The target is a cold shock domain-containing protein from Nocardia.

Target sequence: MQGTVKWFDEVKEFGFIAAADGSADLLIEGRDLPEEIRPMLAEGCQVDFEVVVTAKGPTARQVLPVGMRPPAAQPPNADAAAETRARCA

Starting minibinder sequence: SAEFVRDLREILRDSEGARELVEALRRRARKLPSAANKLGSLVGMILEALENGDREEAVEIIVAFAKMPDKEVARIVREVVAEVKRRR

Predicted starting complex, target first:
């Protein structure tokens, strides 16, 4: 699923995504994010994610900026990562 | 604010205050569909922190919600804290 980061508080390590389908906003928690992804989650950043319903309601998991294609054993492509960072920053 | 944090610490000092806070947040969520999802997330995060015995984490989460960019939710959180304090 795709959506757009509304905001993410790096100190408190949570925030919300507006889903592209217009459904309710989804919680992101920092503990579910790779360290290198956290600084990329600025307001307006487009992301891919999975929805998991938890005791905290709908939450976003496996959040990645759109354009990143991380194979499990491979680092992000330098050109794709640079392009994604520019769009999100 | 220091007053807001002090009030939160007094409310969360015992389980009855925590229960009153959670119930007041749930009442607001039922009445306001536009805020319901975020208020439900707040309740879940508070309860998780308290189950872990981390009252200060619960305080910090509530403060963060009271300052969030969604001004409707932030205002509701501040109103609920004031309401619960008045009842004590």
């Amino acid at each position: 699923m795709q959506g757009t980061v509304k905001w993410f508080d790096e100190v408190k390590e949570f925030g919300f995504i507006a889903a592209a389908d217009g459904s309710a906003d989804l919680l992101i928690e920092g503990r579910d994010l790779p360290e290198e992804i956290r600084p990329m989650l600025a307001e307006g950043c487009q992301v891919d994610f999975e929805v998991v319903v938890t005791a905290k309601g709908p939450t976003a998991r496996q959040v990645l900026p759109v354009g990143m294609r991380p194979p499990a054993a491979q680092p992000p492509n330098a050109d794709a990562a640079a392009e994604t960072r520019a769009r999100c920053a | 604010s220091a007053e807001f944090v002090r009030d939160l610490r007094e409310i969360l000092r015992d389980s009855e205050g925590a229960r009153e806070l959670v119930e007041a947040l749930r009442r607001r969520a039922r009445k306001l569909p536009s805020a319901a999802n975020k208020l439900g997330s707040l309740v879940g995060m508070i309860l998780e922190a308290l189950e872990n015995g981390d009252r200060e984490e619960a305080v910090e989460i509530i403060v963060a919600f009271a300052k969030m960019p969604d001004k409707e939710v932030a205002r509701i959180v501040r109103e609920v804290v004031a309401e619960v304090k008045r009842r004590r």

All structures here are predicted, and the binding outcomes are computed from them rather than measured.

The first mutant changes the binder's asparagine 37 to arginine in helix 3 and glutamate 60 to tyrosine in helix 4. It is predicted to bind far worse than the parent, meaning the best design so far. In the parent, Asn37 rests against target Ala24 and hydrogen-bonds to the backbone of target Asp25, while Glu60 forms a salt bridge with target Lys12. Tyrosine cannot supply that charge, and arginine may be too long for the backbone contact, but the mutant has no reliable pose and the two effects cannot be separated.

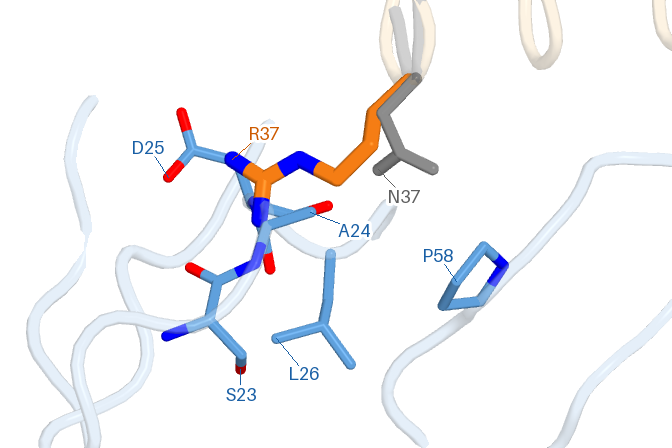
Asparagine 37 to arginine, overlaid on the parent's pose, with the old side chain gray, the new one orange, and target residues including Ala24, Asp25 and Pro58 blue. Each close-up shows one of several predicted models, with close polar atoms joined by dashes; only those that persist from model to model count as bonds in the text.

Changing alanine 64 to lysine in helix 4, together with methionine 68 to tyrosine in the following loop, is expected to reduce affinity greatly. The parent's Ala64 lies against target Lys12 and Phe14, and its Met68 against target Trp7 and Phe16. The mutant cannot be placed with confidence. Repulsion from the target's lysine and a rigid ring crowding its aromatic surface are both plausible causes.

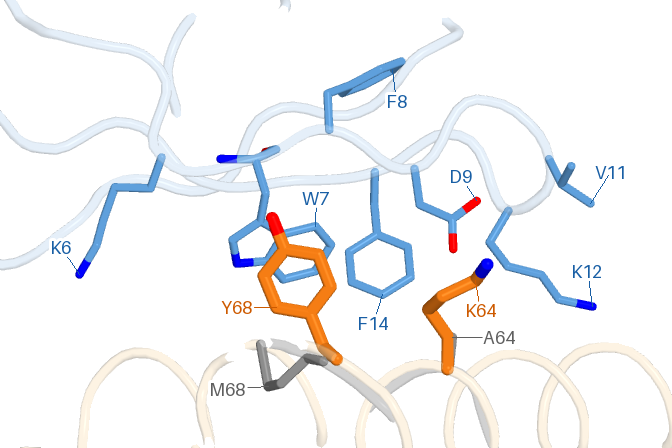
Alanine 64 to lysine and methionine 68 to tyrosine, overlaid on the parent's pose near target Trp7, Lys12 and Phe14.

Four edits come together next: lysine 38 to leucine, serine 41 to valine, glutamate 60 to glutamine and methionine 68 to tryptophan. The combination is expected to hurt badly. In the parent's helix 3, Lys38 pairs with target Asp25, Ser41 hydrogen-bonds to the backbone of target Lys56, and both touch target Phe16. The edits remove these polar groups and the charge facing target Lys12, while adding bulk beside target Trp7. No dependable pose emerges, and no single edit can be blamed.

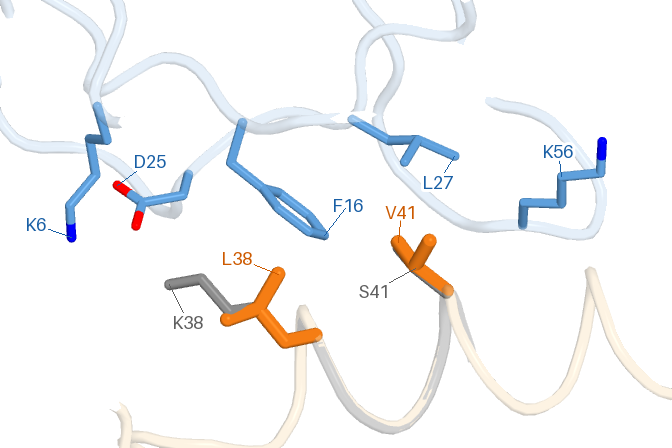
Lysine 38 to leucine and serine 41 to valine, overlaid on the parent's pose near target Phe16, Asp25 and Lys56.

With proline 69 to phenylalanine, in the loop after helix 4, the binder is predicted to bind far worse. Pro69 sits against target Trp7, whereas the mutant's docking is uncertain. Proline both restrains the backbone and offers a compact ring to an aromatic face, so the larger phenylalanine may disturb the loop's shape as well as its fit.

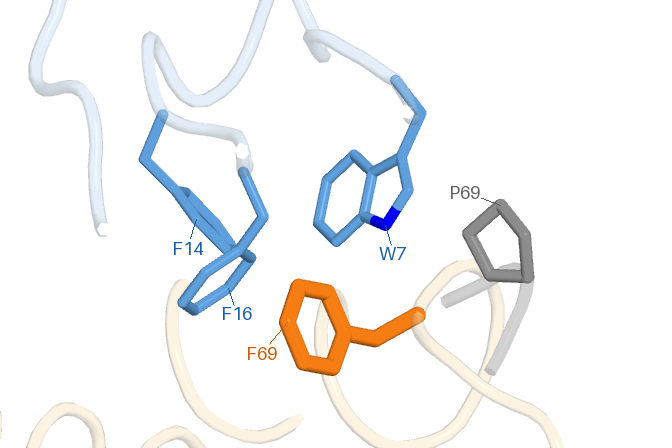
Proline 69 to phenylalanine, overlaid on the parent's pose near target Trp7, Phe14 and Phe16.

A helix 3 mutant combines asparagine 37 to leucine, lysine 38 to leucine, serine 41 to glutamine and glycine 44 to lysine. It is expected to reduce affinity. Leucine side chains cannot reproduce the parent's polar bonds to target Asp25, and position 44, which only grazes target Ala55 and Lys56 as glycine, gains a positive charge near that lysine. These changes or the longer residue at 41 could contribute, but the new contacts are unresolved.

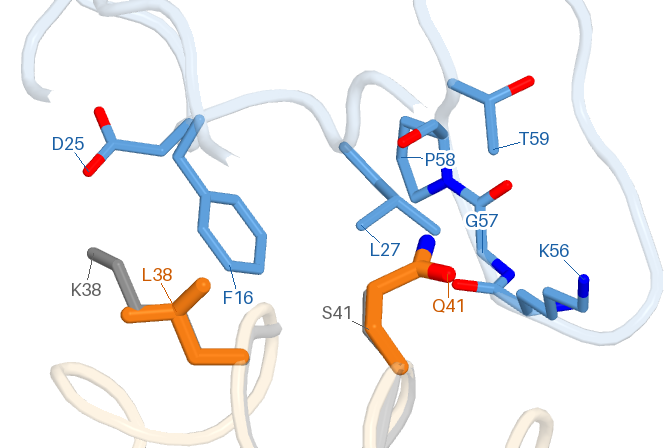
Lysine 38 to leucine and serine 41 to glutamine, overlaid on the parent's pose near target Phe16, Asp25, Leu27 and Lys56.

Shortening glutamate 60 to aspartate in helix 4 leaves predicted affinity about the same. Both acids form a salt bridge with target Lys12, whose flexible side chain can probably accommodate the difference in reach. The parent keeps glutamate.

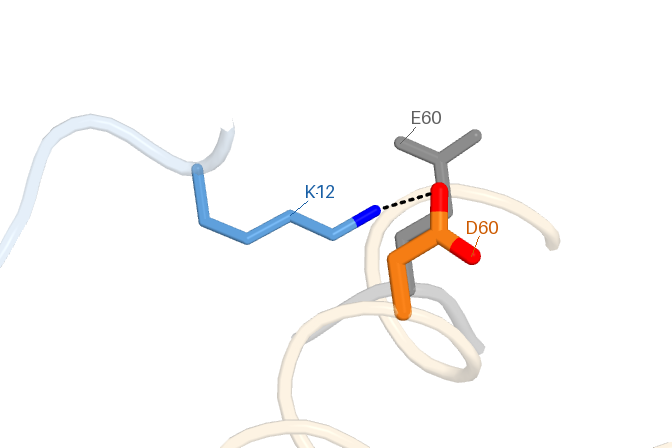
Glutamate 60 to aspartate, beside target Lys12.

In helix 3, glutamate 48 to tyrosine is expected to hurt. Glu48 forms salt bridges with target Arg31 and Lys56, although it also lies near the like charge of target Glu29. The mutant lacks a trustworthy pose, but losing those attractions appears to cost more than relieving the repulsion returns.

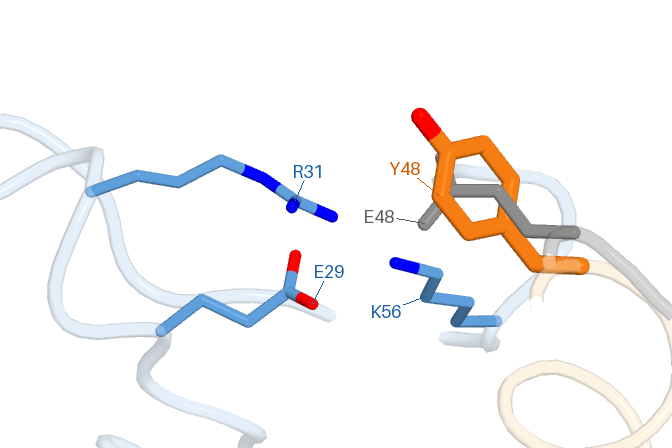
Glutamate 48 to tyrosine, with target Glu29, Arg31 and Lys56.

The mutant carrying phenylalanine 65 to isoleucine, in helix 4, is predicted to bind about as well as the parent. Phe65 touches target Phe14 and Phe16, while isoleucine reaches only Phe14. Binder Leu42 now meets both rings, perhaps compensating, and binder Asn37 loses contact with target Ala24. The edit is not retained.

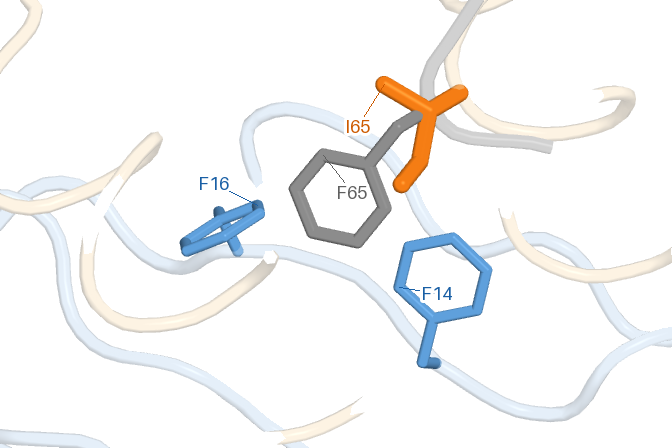
Phenylalanine 65 to isoleucine, with target Phe14 and Phe16.

Reversing a charge in helix 3, lysine 38 to aspartate, is expected to reduce affinity sharply. Lys38 lies across target Phe16 and pairs with target Asp25, despite the nearby positive charge of target Lys6. Aspartate would set one acid against another and offer the ring less hydrocarbon, which may explain why no convincing complex is found.

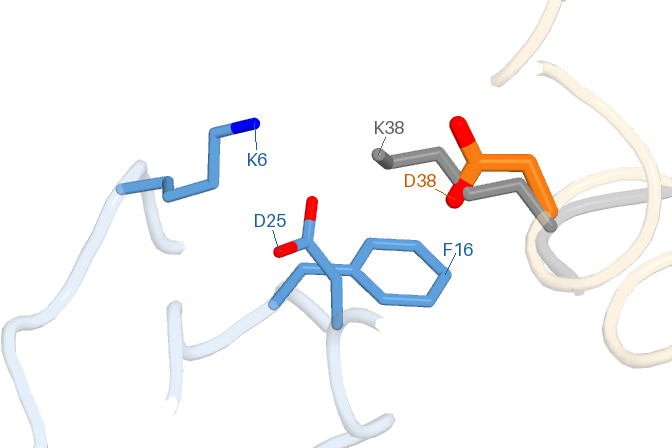
Lysine 38 to aspartate, overlaid on the parent's pose near target Lys6, Phe16 and Asp25.

The mutant carrying phenylalanine 65 to valine is predicted to bind better and becomes the parent. Valine keeps the contact with target Phe14 and gives up target Phe16. Binder Ser41 gains a contact with target Leu27, while binder Asn37 leaves target Ala24. A smaller residue may let the helices settle more favorably, although the contacts do not fully explain why valine helps when isoleucine does not.

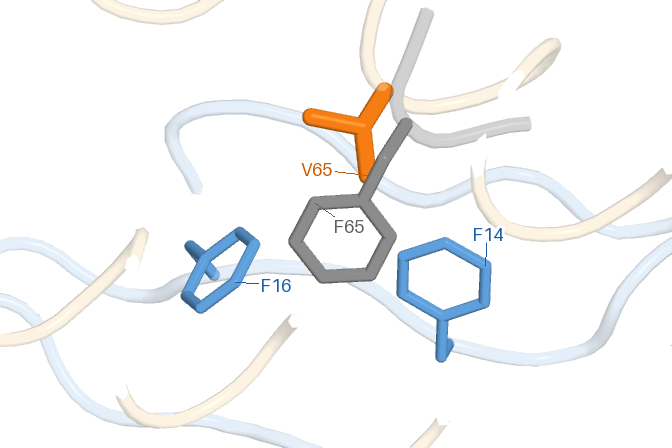
Phenylalanine 65 to valine, with target Phe14 and Phe16.

Changing lysine 38 to asparagine is expected to make little difference. Asparagine still touches target Phe16 and replaces the salt bridge to target Asp25 with a hydrogen bond. The like charge near target Lys6 disappears, and binder Asp70 comes against that lysine. These changes may roughly cancel, and the parent stands.

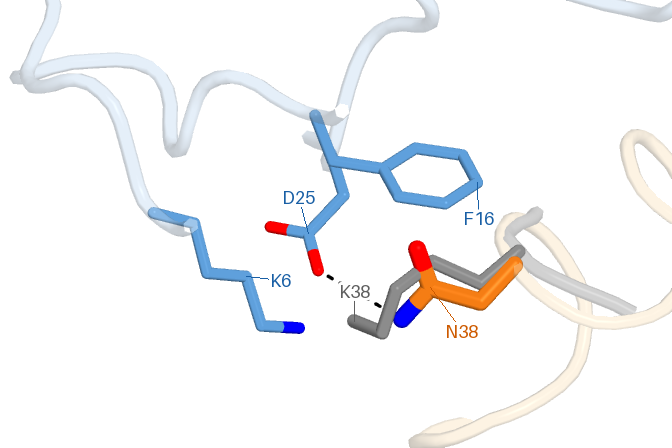
Lysine 38 to asparagine, with target Lys6, Phe16 and Asp25.

In helix 3, serine 41 to alanine is expected to enhance affinity greatly, and it is carried forward. Alanine loses the hydrogen bond to the backbone of target Lys56 but stays against target Phe16 and Leu27. Binder Asn37 also picks up a hydrogen bond to the backbone of target Asp25. Burying a hydroxyl requires stripping away its water, and in this nonpolar setting serine's own hydrogen bond may not repay that cost.

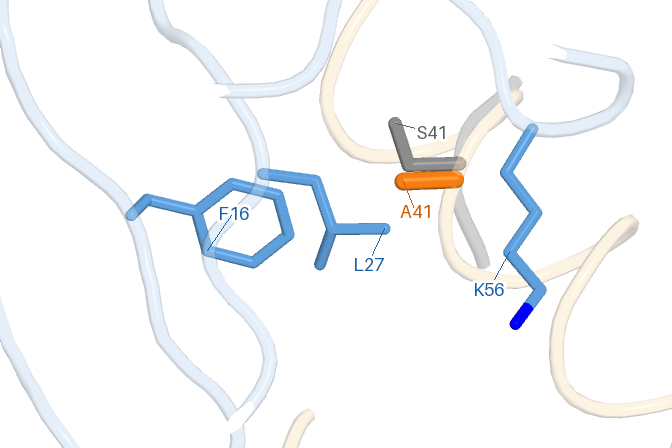
Serine 41 to alanine, with target Phe16, Leu27 and Lys56.

Glutamate 16 to arginine, in helix 2, is expected neither to help nor to hurt appreciably. Neither side chain makes a persistent contact with the target, which probably explains why the charge reversal is tolerated. The parent is unchanged.

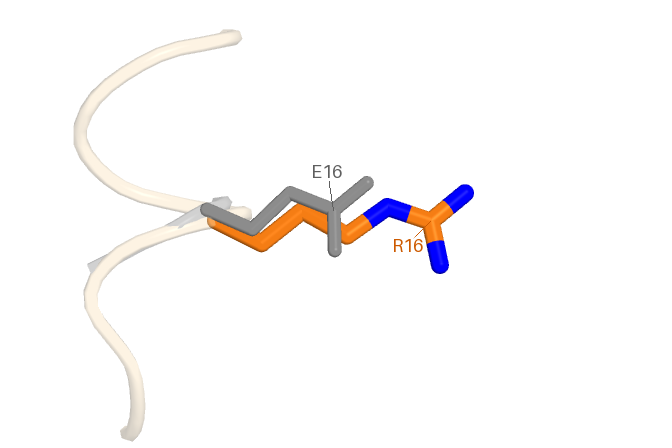
Glutamate 16 to arginine, with no target residue near enough to draw.

Another mutant joins lysine 38 to phenylalanine, glutamate 57 to serine, isoleucine 61 to glutamine and methionine 68 to arginine. It is predicted to bind far worse. In the parent's helix 4, Glu57 pairs with target Lys12 and Ile61 leans on target Phe14. The edits remove the charges facing target Lys12 and Asp25 and bring polar groups to positions covering the target's aromatic rings. Any of these could matter, and the mutant's placement is uncertain.

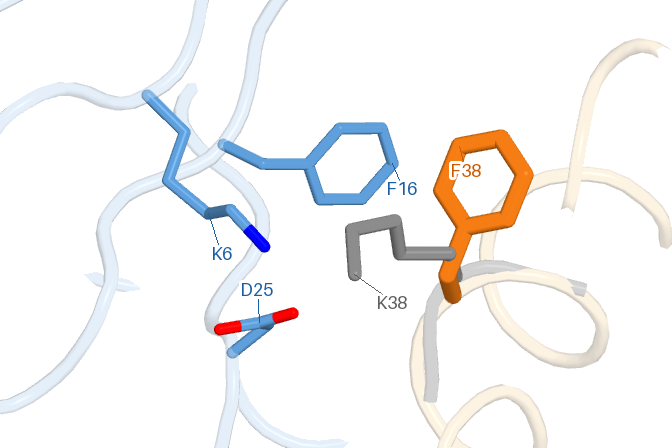
Lysine 38 to phenylalanine, overlaid on the parent's pose near target Lys6, Phe16 and Asp25.

Pairing valine 43 to alanine in helix 3 with alanine 64 to isoleucine in helix 4 is expected to reduce affinity. Isoleucine keeps alanine's contacts with target Trp7 and Phe14 and adds target Asp9 and Lys12, but binder Met68 loses target Phe16. The extra bulk may wedge the surfaces apart. Position 43 has no lasting target contact in either form, yet trimming it could weaken the binder's own packing.

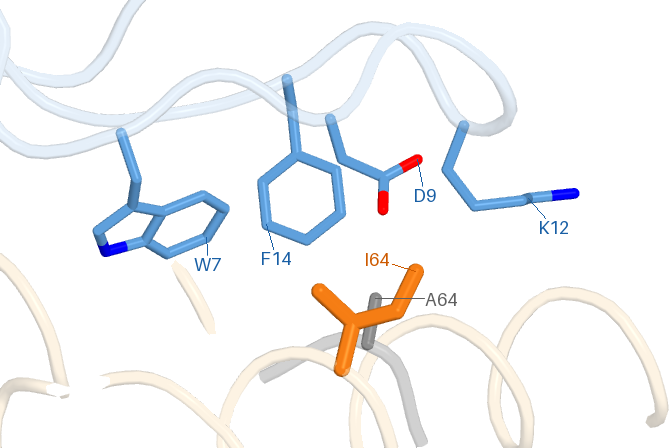
Alanine 64 to isoleucine, with target Trp7, Asp9, Lys12 and Phe14.

Together, asparagine 37 to serine and lysine 38 to asparagine in helix 3 are expected to help, and both pass into the parent. Ser37 preserves the hydrogen bond to the backbone of target Asp25 but no longer touches target Pro58. Asn38 stays on target Phe16 and hydrogen-bonds to Asp25, while binder Asp70 gains a salt bridge with target Lys6. Since Asn38 alone was neutral in an earlier parent, the gain may depend on Ser37, on the pairing, or on the presence of Ala41.

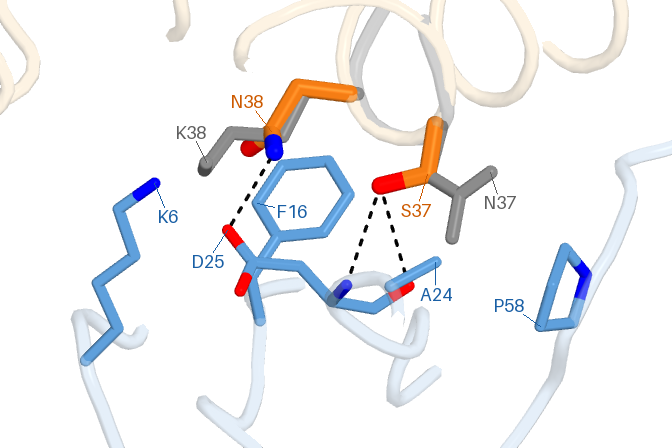
Asparagine 37 to serine and lysine 38 to asparagine, with target Lys6, Phe16, Asp25 and Pro58.

The next mutant combines aspartate 14 to serine and arginine 88 to glutamine in loops, glutamate 16 to arginine in helix 2, and glycine 40 to isoleucine in helix 3. It is predicted to bind better, and all four edits are kept. Positions 14, 16 and 88 have no consistent target contact before or after. Gly40 brushes target Lys56, and isoleucine extends this light touch to target Ala55 and Gly57. Replacing glycine might steady the helix, but the contacts explain little and no edit can take sole credit.

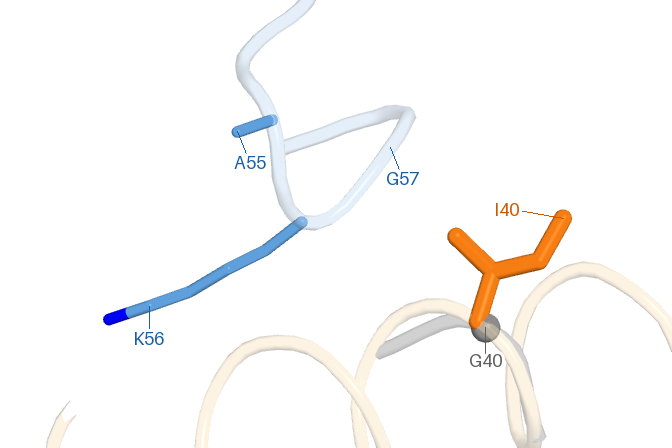
Glycine 40 to isoleucine, with target Ala55, Lys56 and Gly57.

Combining alanine 41 to threonine, methionine 45 to threonine, alanine 64 to asparagine and methionine 68 to glutamate is expected to hurt severely. The parent's Met45, in helix 3, spans target Phe14, Leu27 and Lys56, and the other three together cover target Trp7, Phe14, Phe16 and Leu27. Every replacement is more polar and probably costlier to bury on this hydrophobic surface. No reliable pose results, and the parent is kept.

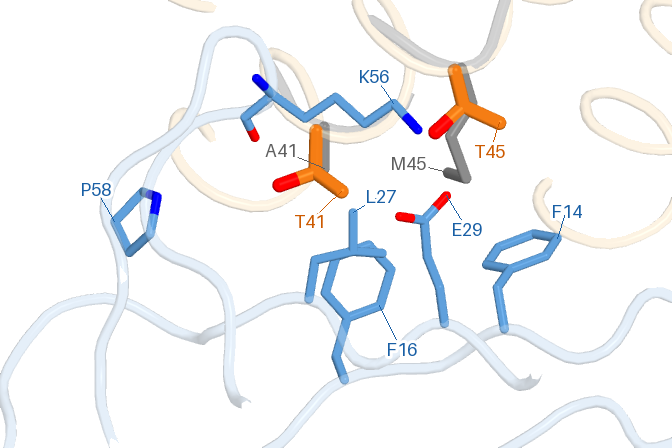
Alanine 41 to threonine and methionine 45 to threonine, overlaid on the parent's pose near target Phe14, Phe16, Leu27 and Lys56.

The best design overall carries Ser14, Arg16, Ser37, Asn38, Ile40, Ala41, Val65 and Gln88. It is predicted to bind far better than the starting minibinder, with a confidently modelled interface.

Final sequence: SAEFVRDLREILRSSRGARELVEALRRRARKLPSAASNLIALVGMILEALENGDREEAVEIIVAVAKMPDKEVARIVREVVAEVKRRQ

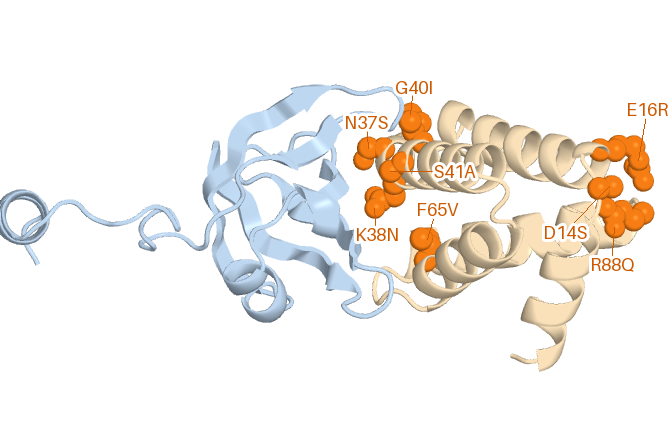
The final complex, with the target pale blue, the binder pale orange, and side chains that differ from the start as orange spheres.

The predictions favor a compact nonpolar face over the target's strand residues Trp7, Phe14, Phe16 and Leu27. The binder supplies it through Ala41 and Met45 in helix 3, Ile61, Ala64 and Val65 in helix 4, and Met68 and Pro69 in the following loop. The clearest preferences are for alanine over serine at 41, valine over phenylalanine at 65, and proline over phenylalanine at 69.

Around this face, the predictions favor complementary polar groups. Binder Ser37 and Asn38 hydrogen-bond to target Asp25, and binder Glu48 pairs with target Arg31 and Lys56. Binder acids at 57 and 60 meet target Lys12, with either length tolerated at 60, and binder Asp70 meets target Lys6. Single edits argue against aspartate at 38 and tyrosine at 48. Combined edits suggest, less certainly, avoiding extra bulk at 64, aromatic rings at 68, and polar or charged side chains over the target's hydrophobic center.